Student: The target is EIIAB-Man from Listeria fleischmannii: MAYILAGHGQYAVAIKESCQMITGQTELFHAVSFTEDMSVENVSGTYRQICEENNVSAVIVDFIGGTPANAALIVQTEFPDVAIVSGLSLSLALQLSLGESTDSAIHGAKEMLTIVQPKNQFLVQSDEGEEEE

The starting nanobody, numbered sequentially along its chain, is: EVQLVESGGGLVQPGGSLRLSCAASGFDFDEYAMSWVRQAPGKGLEWVSYIAYDGDRTNYADSVKGRFTISRDNSKNTLYLQMNSLRAEDTASYYCARGVAGLLGPAVWGQGTLVTVSS

This is the structural model for those sequences.
Amino acid sequence: MAYILAGHGQYAVAIKESCQMITGQTELFHAVSFTEDMSVENVSGTYRQICEENNVSAVIVDFIGGTPANAALIVQTEFPDVAIVSGLSLSLALQLSLGESTDSAIHGAKEMLTIVQPKNQFLVQSDEGEEEE
Amino acid sequence: EVQLVESGGGLVQPGGSLRLSCAASGFDFDEYAMSWVRQAPGKGLEWVSYIAYDGDRTNYADSVKGRFTISRDNSKNTLYLQMNSLRAEDTASYYCARGVAGLLGPAVWGQGTLVTVSS
């Protein structure tokens, strides 16, 4: 089983490399870059080749409505069991790499998108909070 | 509410075997990766193993590879750890956790089950 990560410029490549650094996994993700000199047919052709050579579960694109997303819709007509997921992030990719289902990974990625709040652990680590431990 | 309940710990001699179980409730068990972590007395947490939501991918810490086997039965909402060739250094409290504990967001943990490997 594999996933295609796709996005504008080096976005998907960078996320794949970050996942490899954190998890050590090397073969789960196939990164596809969209650059200004590419057509939607170039991108969909790349997806197709990956889908022909691998058991691809989903194409995970940077955002809805761009060329990476539109190319994924084209490939889905040929590979109807391949899901298309938008909103690629490091959190989403990490959860997929660690064995979450697509639905669970989407849910978890939404929960990770939040305003960080100060916690007791932050105060305990300050010089002023030494006795609170 | 989300609950994870470990069982199957106990006292065992070196070279012996144990099977741990984790009963899960309050969530869609078959959509989540599951993990075993352990904590030896007075030590930090050590990741032991994980299993993907559908059971198709597993991974192990080098310290247990070849001796421990993680498995799941999604029809029974149960996670297992088969521990063979036990050593004194395997003495710890063993916890099942939803997801890969401590890596991505809040961990959901069980209460733990104690494994003691001693003559």

Tutor: Every structure and effect here is a computed prediction, not a measurement.

Student: Does the binder mutant with Y32->N, A33->Y and Y50->H weaken or strengthen the predicted association?

Tutor: It weakens it. Neither the starting design nor this mutant docks convincingly, so contacts cannot explain the loss from these CDR1 and CDR2 mutations.

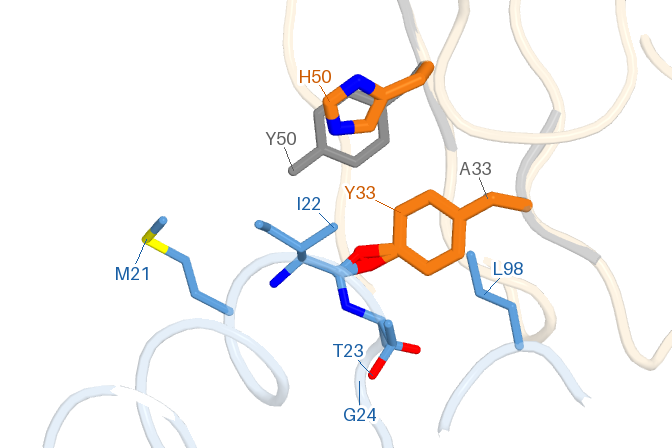
A33->Y and Y50->H near target I22 and L98, with the old binder overlaid on the new pose, old side chains gray, new ones orange and target residues blue. In every panel, a dashed line is a polar contact in that particular model; only those that persist from model to model count as bonds in the text.

Student: Is R57->Y in CDR2 predicted to disrupt association?

Tutor: Yes, it is. Tyrosine removes a positive charge, but placement is uncertain before and after, so the cause is unclear.

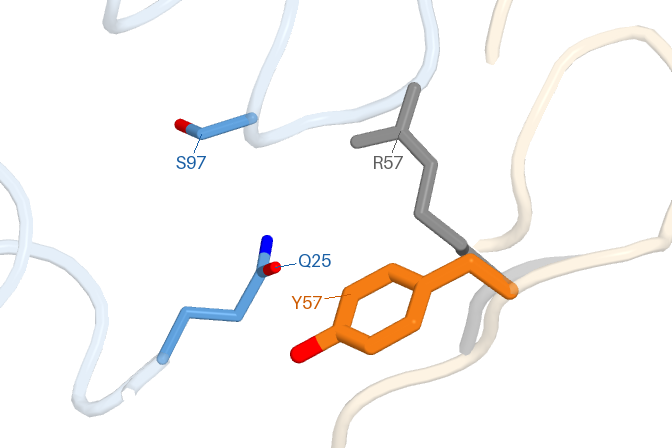
R57->Y near target Q25 and S97, with the old binder overlaid on the new pose.

Student: Could E31->D, Y32->M and L104->I give a tighter hold?

Tutor: No, the predicted hold is looser. These CDR1 and CDR3 mutations still yield no reliable pose to interpret, so we keep the starting design.

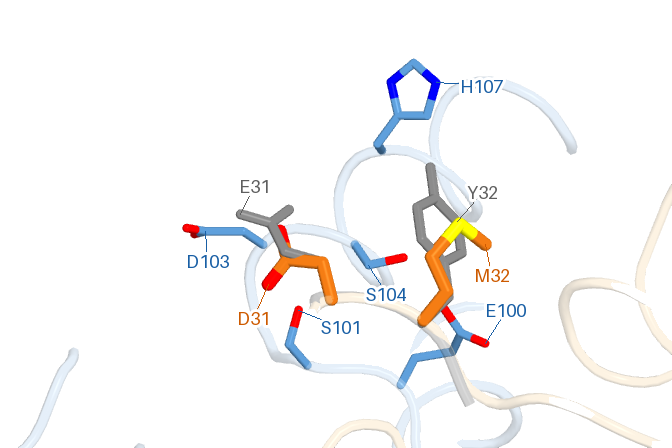
E31->D and Y32->M near target E100, S101 and S104.

Student: Do Y32->T, G99->T and L103->M weaken or strengthen association?

Tutor: They strengthen it in the model, and a credible pose emerges. In CDR3, binder T99 and M103 both rest against target L98, while T32 in CDR1 grazes target E100. Threonine's methyl group and methionine's flexible chain plausibly suit the greasy leucine, though no single mutation can take the credit. This becomes the best design so far.

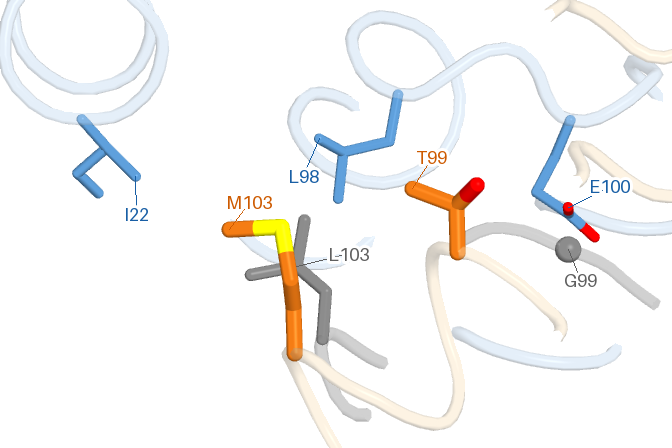
L103->M and G99->T near target I22, L98 and E100.

Student: Do T32->V, Y53->F and A101->V disrupt association?

Tutor: Yes, the prediction is weaker. Binder V32 presses on target E100, V101 newly reaches target L94 and L98, and F53 keeps the tyrosine's contacts. But the binder shifts, separating its E31, V100 and M103 from target S101, E100 and L98, respectively. The added hydrophobic contact apparently fails to compensate.

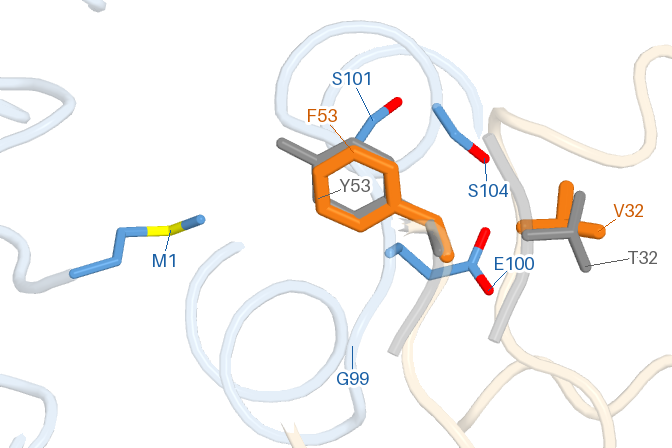
Y53->F and T32->V near target G99, E100 and S101.

Student: Could Y53->H tighten the hold?

Tutor: No, the modelled hold is far looser, with no dependable pose. Binder Y53 lies against target E100 and S101 and forms a backbone-to-backbone hydrogen bond with target G99. Histidine could make that bond too, so its smaller, more polar ring may support this loop less well.

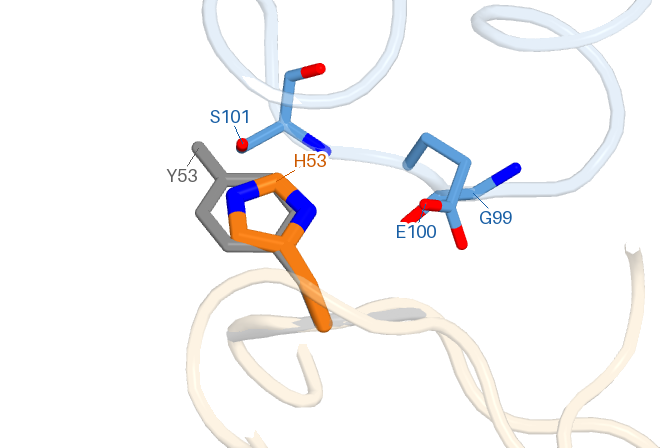
Y53->H near target G99, E100 and S101, with the mutant overlaid on the earlier pose.

Student: Do Y53->M, R57->K and T99->Y weaken or strengthen association?

Tutor: They greatly weaken the predicted association, and docking becomes uncertain. In the best design so far, binder R57 touches target L28 and hydrogen bonds to target Q25 and the backbone of L96 and S97. Lysine lacks arginine's broad array of donors. However, the mutant also removes the ring at binder 53 and adds bulk beside target L98, so the blame cannot be assigned.

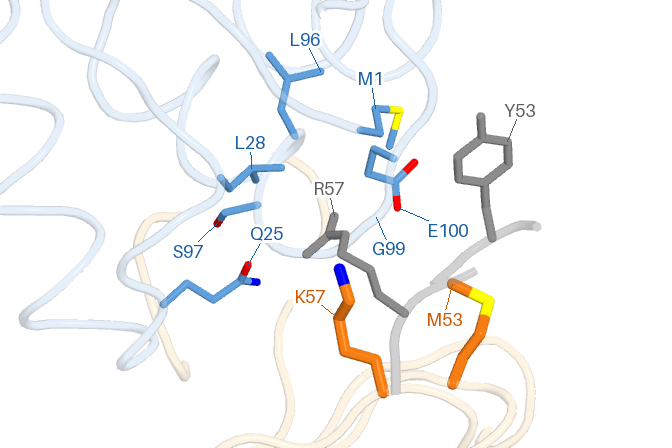
R57->K and Y53->M near target Q25, L96, S97 and G99.

Student: Does T99->I alone disrupt association?

Tutor: Yes, severely, according to the prediction, and no trustworthy pose remains. Isoleucine might seem a natural partner for target L98, which binder T99 contacts. Perhaps there is too little room, or the threonine hydroxyl helps shape CDR3.

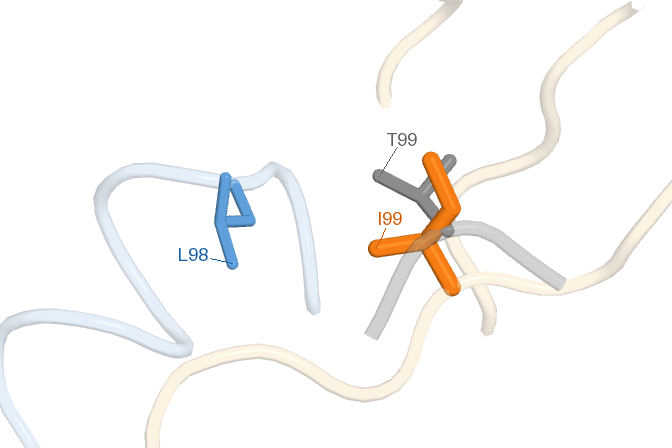
T99->I beside target L98, with the mutant overlaid on the earlier pose.

Student: Could P106->R in CDR3 give a tighter hold?

Tutor: Yes, a tighter hold is predicted. Proline only brushes target E131, whereas arginine forms a salt bridge with E111 on a target helix. Binder M103 also gains contact with target L94. Charge pairing probably helps, and removing proline may let the loop settle. We carry R106 forward.

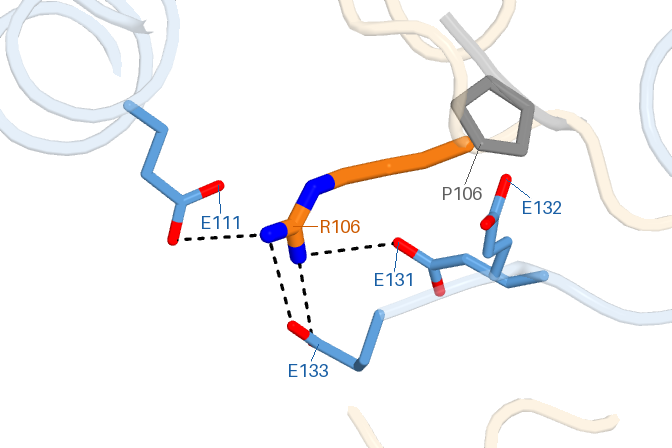
P106->R near target E111 and E131.

Student: Does Y50->S in CDR2 weaken or strengthen association?

Tutor: It strengthens it in the model. The tyrosine only skims target S97 and L98, and serine makes no lasting contact. The pose shifts, so removing the bulky ring may allow better seating elsewhere. S50 joins the best design so far.

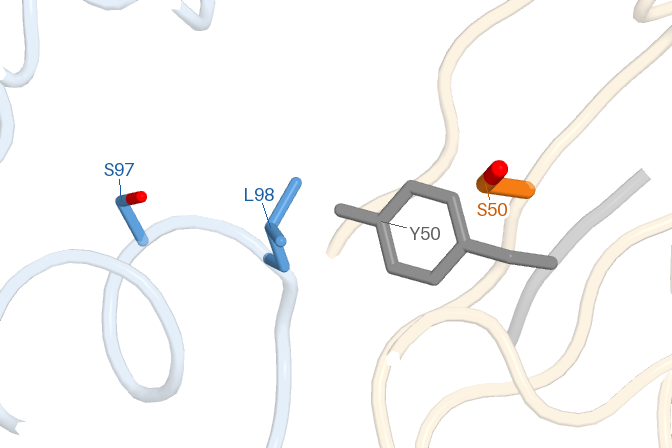
Y50->S near target S97 and L98.

Student: Does T58->S disrupt association?

Tutor: No, predicted association is about the same. Neither residue at this CDR2 position contacts the target consistently, so the lost methyl probably matters little. We keep T58.

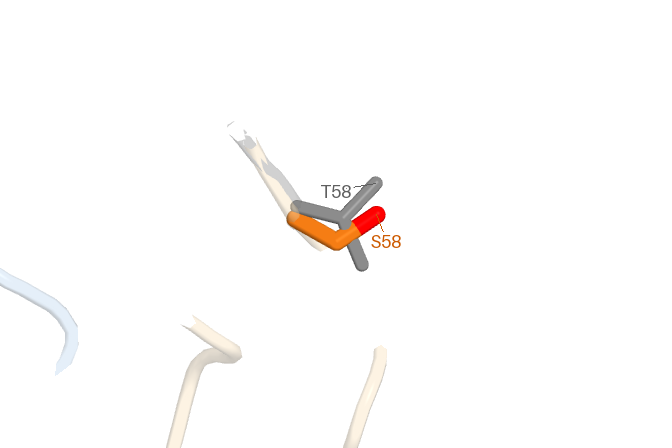
T58->S, with no target residue close enough to draw.

Student: Could G105->V in CDR3 tighten the hold?

Tutor: No, the computed hold is much looser. Glycine lightly touches target L123 and V124, while valine finds no stable partner. The binder moves, its V100 losing target L98 and E100, and its M103 losing target L94. The loop may need glycine's compactness or backbone freedom.

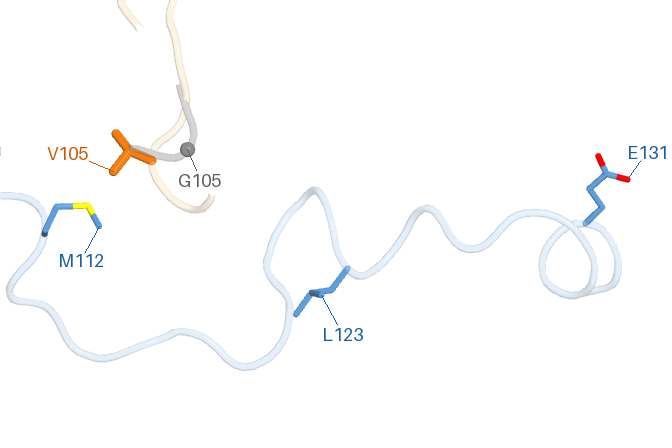
G105->V near target M112, L123 and E131.

Student: Do Y53->F, T99->A and G105->R weaken or strengthen association?

Tutor: They sharply weaken it in the prediction. Binder F53 again preserves the tyrosine's contacts, but A99 only grazes target L98 and E100, and R105 has no steady partner. As the pose changes, binder V100 leaves target L98, and M103 leaves target L94 and Q95. This resembles the previous glycine replacement, although the other mutations may contribute.

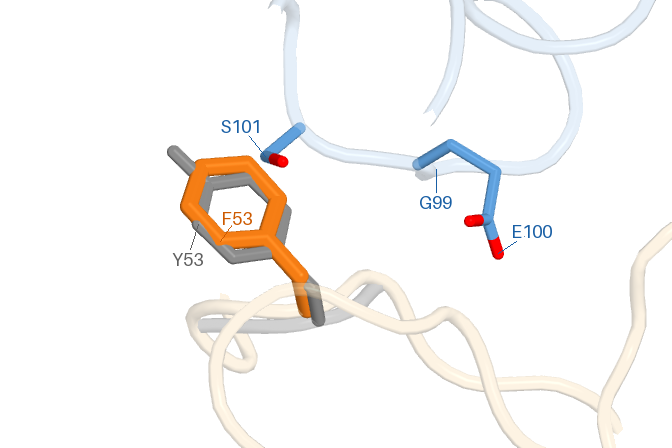
Y53->F near target G99, E100 and S101.

Student: Do R57->W, V100->L and R106->F disrupt association?

Tutor: Yes, a large loss is predicted. Binder W57 lies against target L98 and G99 but gives up arginine's hydrogen bonds to the target backbone. Binder L100 retains only target Q95, losing L98 and E100, and F106 cannot form the salt bridge. In the shifted pose, binder A52 loses target G99, and M103 trades target Q95 and M112 for L98. The missing polar anchors are a plausible cause, but these mutations are not separated.

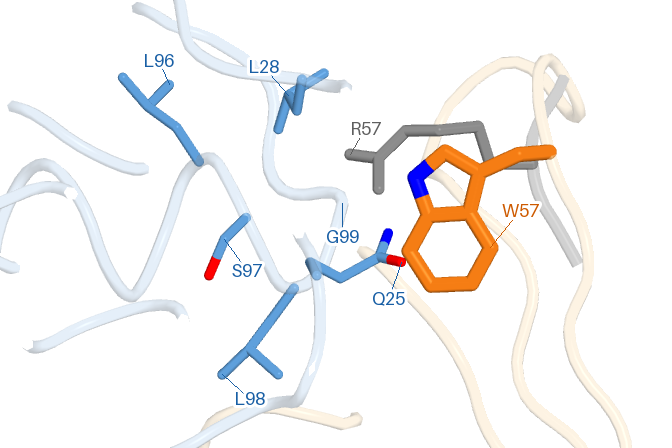
R57->W near target L28, L96, S97, L98 and G99.

Student: Could G105->Q give a tighter hold?

Tutor: No, a far looser one is expected. Glutamine loses glycine's light touch on target L123 and V124, and the binder shifts. Its T99 and V100 both leave target L98, and V100 also loses target E100. Since polar and hydrophobic replacements both fare badly, the problem is probably having a side chain here at all.

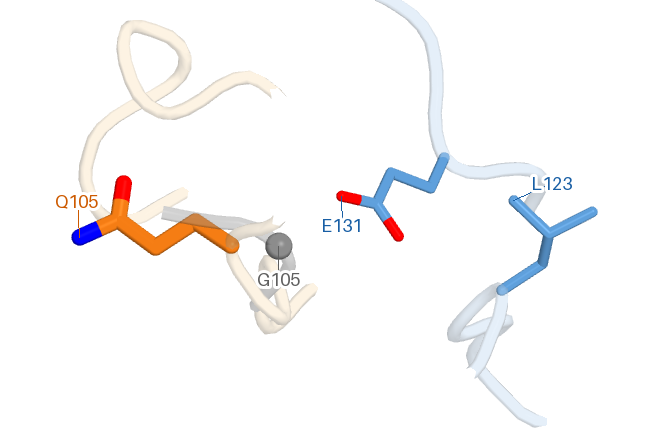
G105->Q near target L123 and E131.

Student: Which design is best overall?

Tutor: The one carrying Y32->T, Y50->S, G99->T, L103->M and P106->R. Its predicted association is far better than the start's, with moderate confidence in the interface.

Its sequence is: EVQLVESGGGLVQPGGSLRLSCAASGFDFDETAMSWVRQAPGKGLEWVSSIAYDGDRTNYADSVKGRFTISRDNSKNTLYLQMNSLRAEDTASYYCARTVAGMLGRAVWGQGTLVTVSS

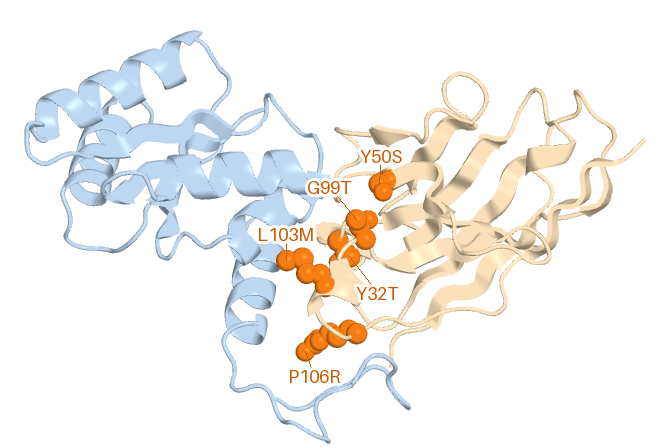
The final complex, with the target pale blue, the binder pale orange and side chains that differ from the start as orange spheres.

Student: What does this target want from a binder?

Tutor: The predictions favor a CDR3 that fits closely against the target's helices. Compact T99 and V100 cover target L98, flexible M103 spans target S91, L94, Q95 and M112, and hydrophobic L104 meets target G108 and M112. A positive side chain at binder 106 pairs with target E111.

The target's G99 to S101 loop is held by binder E31, A33, A52 and Y53, through packing and hydrogen bonds that often involve the backbone. Tyrosine is the best-supported choice at 53, since phenylalanine keeps its contacts but appears only in weaker combined mutants. Binder R57 supplies hydrogen bond donors to the backbone of target L96 and S97.

The predictions also favor small serine at binder 50 and glycine at 105. They argue against enlarging T99, putting histidine at 53, giving up either arginine, or adding bulk that displaces CDR3 from target L94 and L98.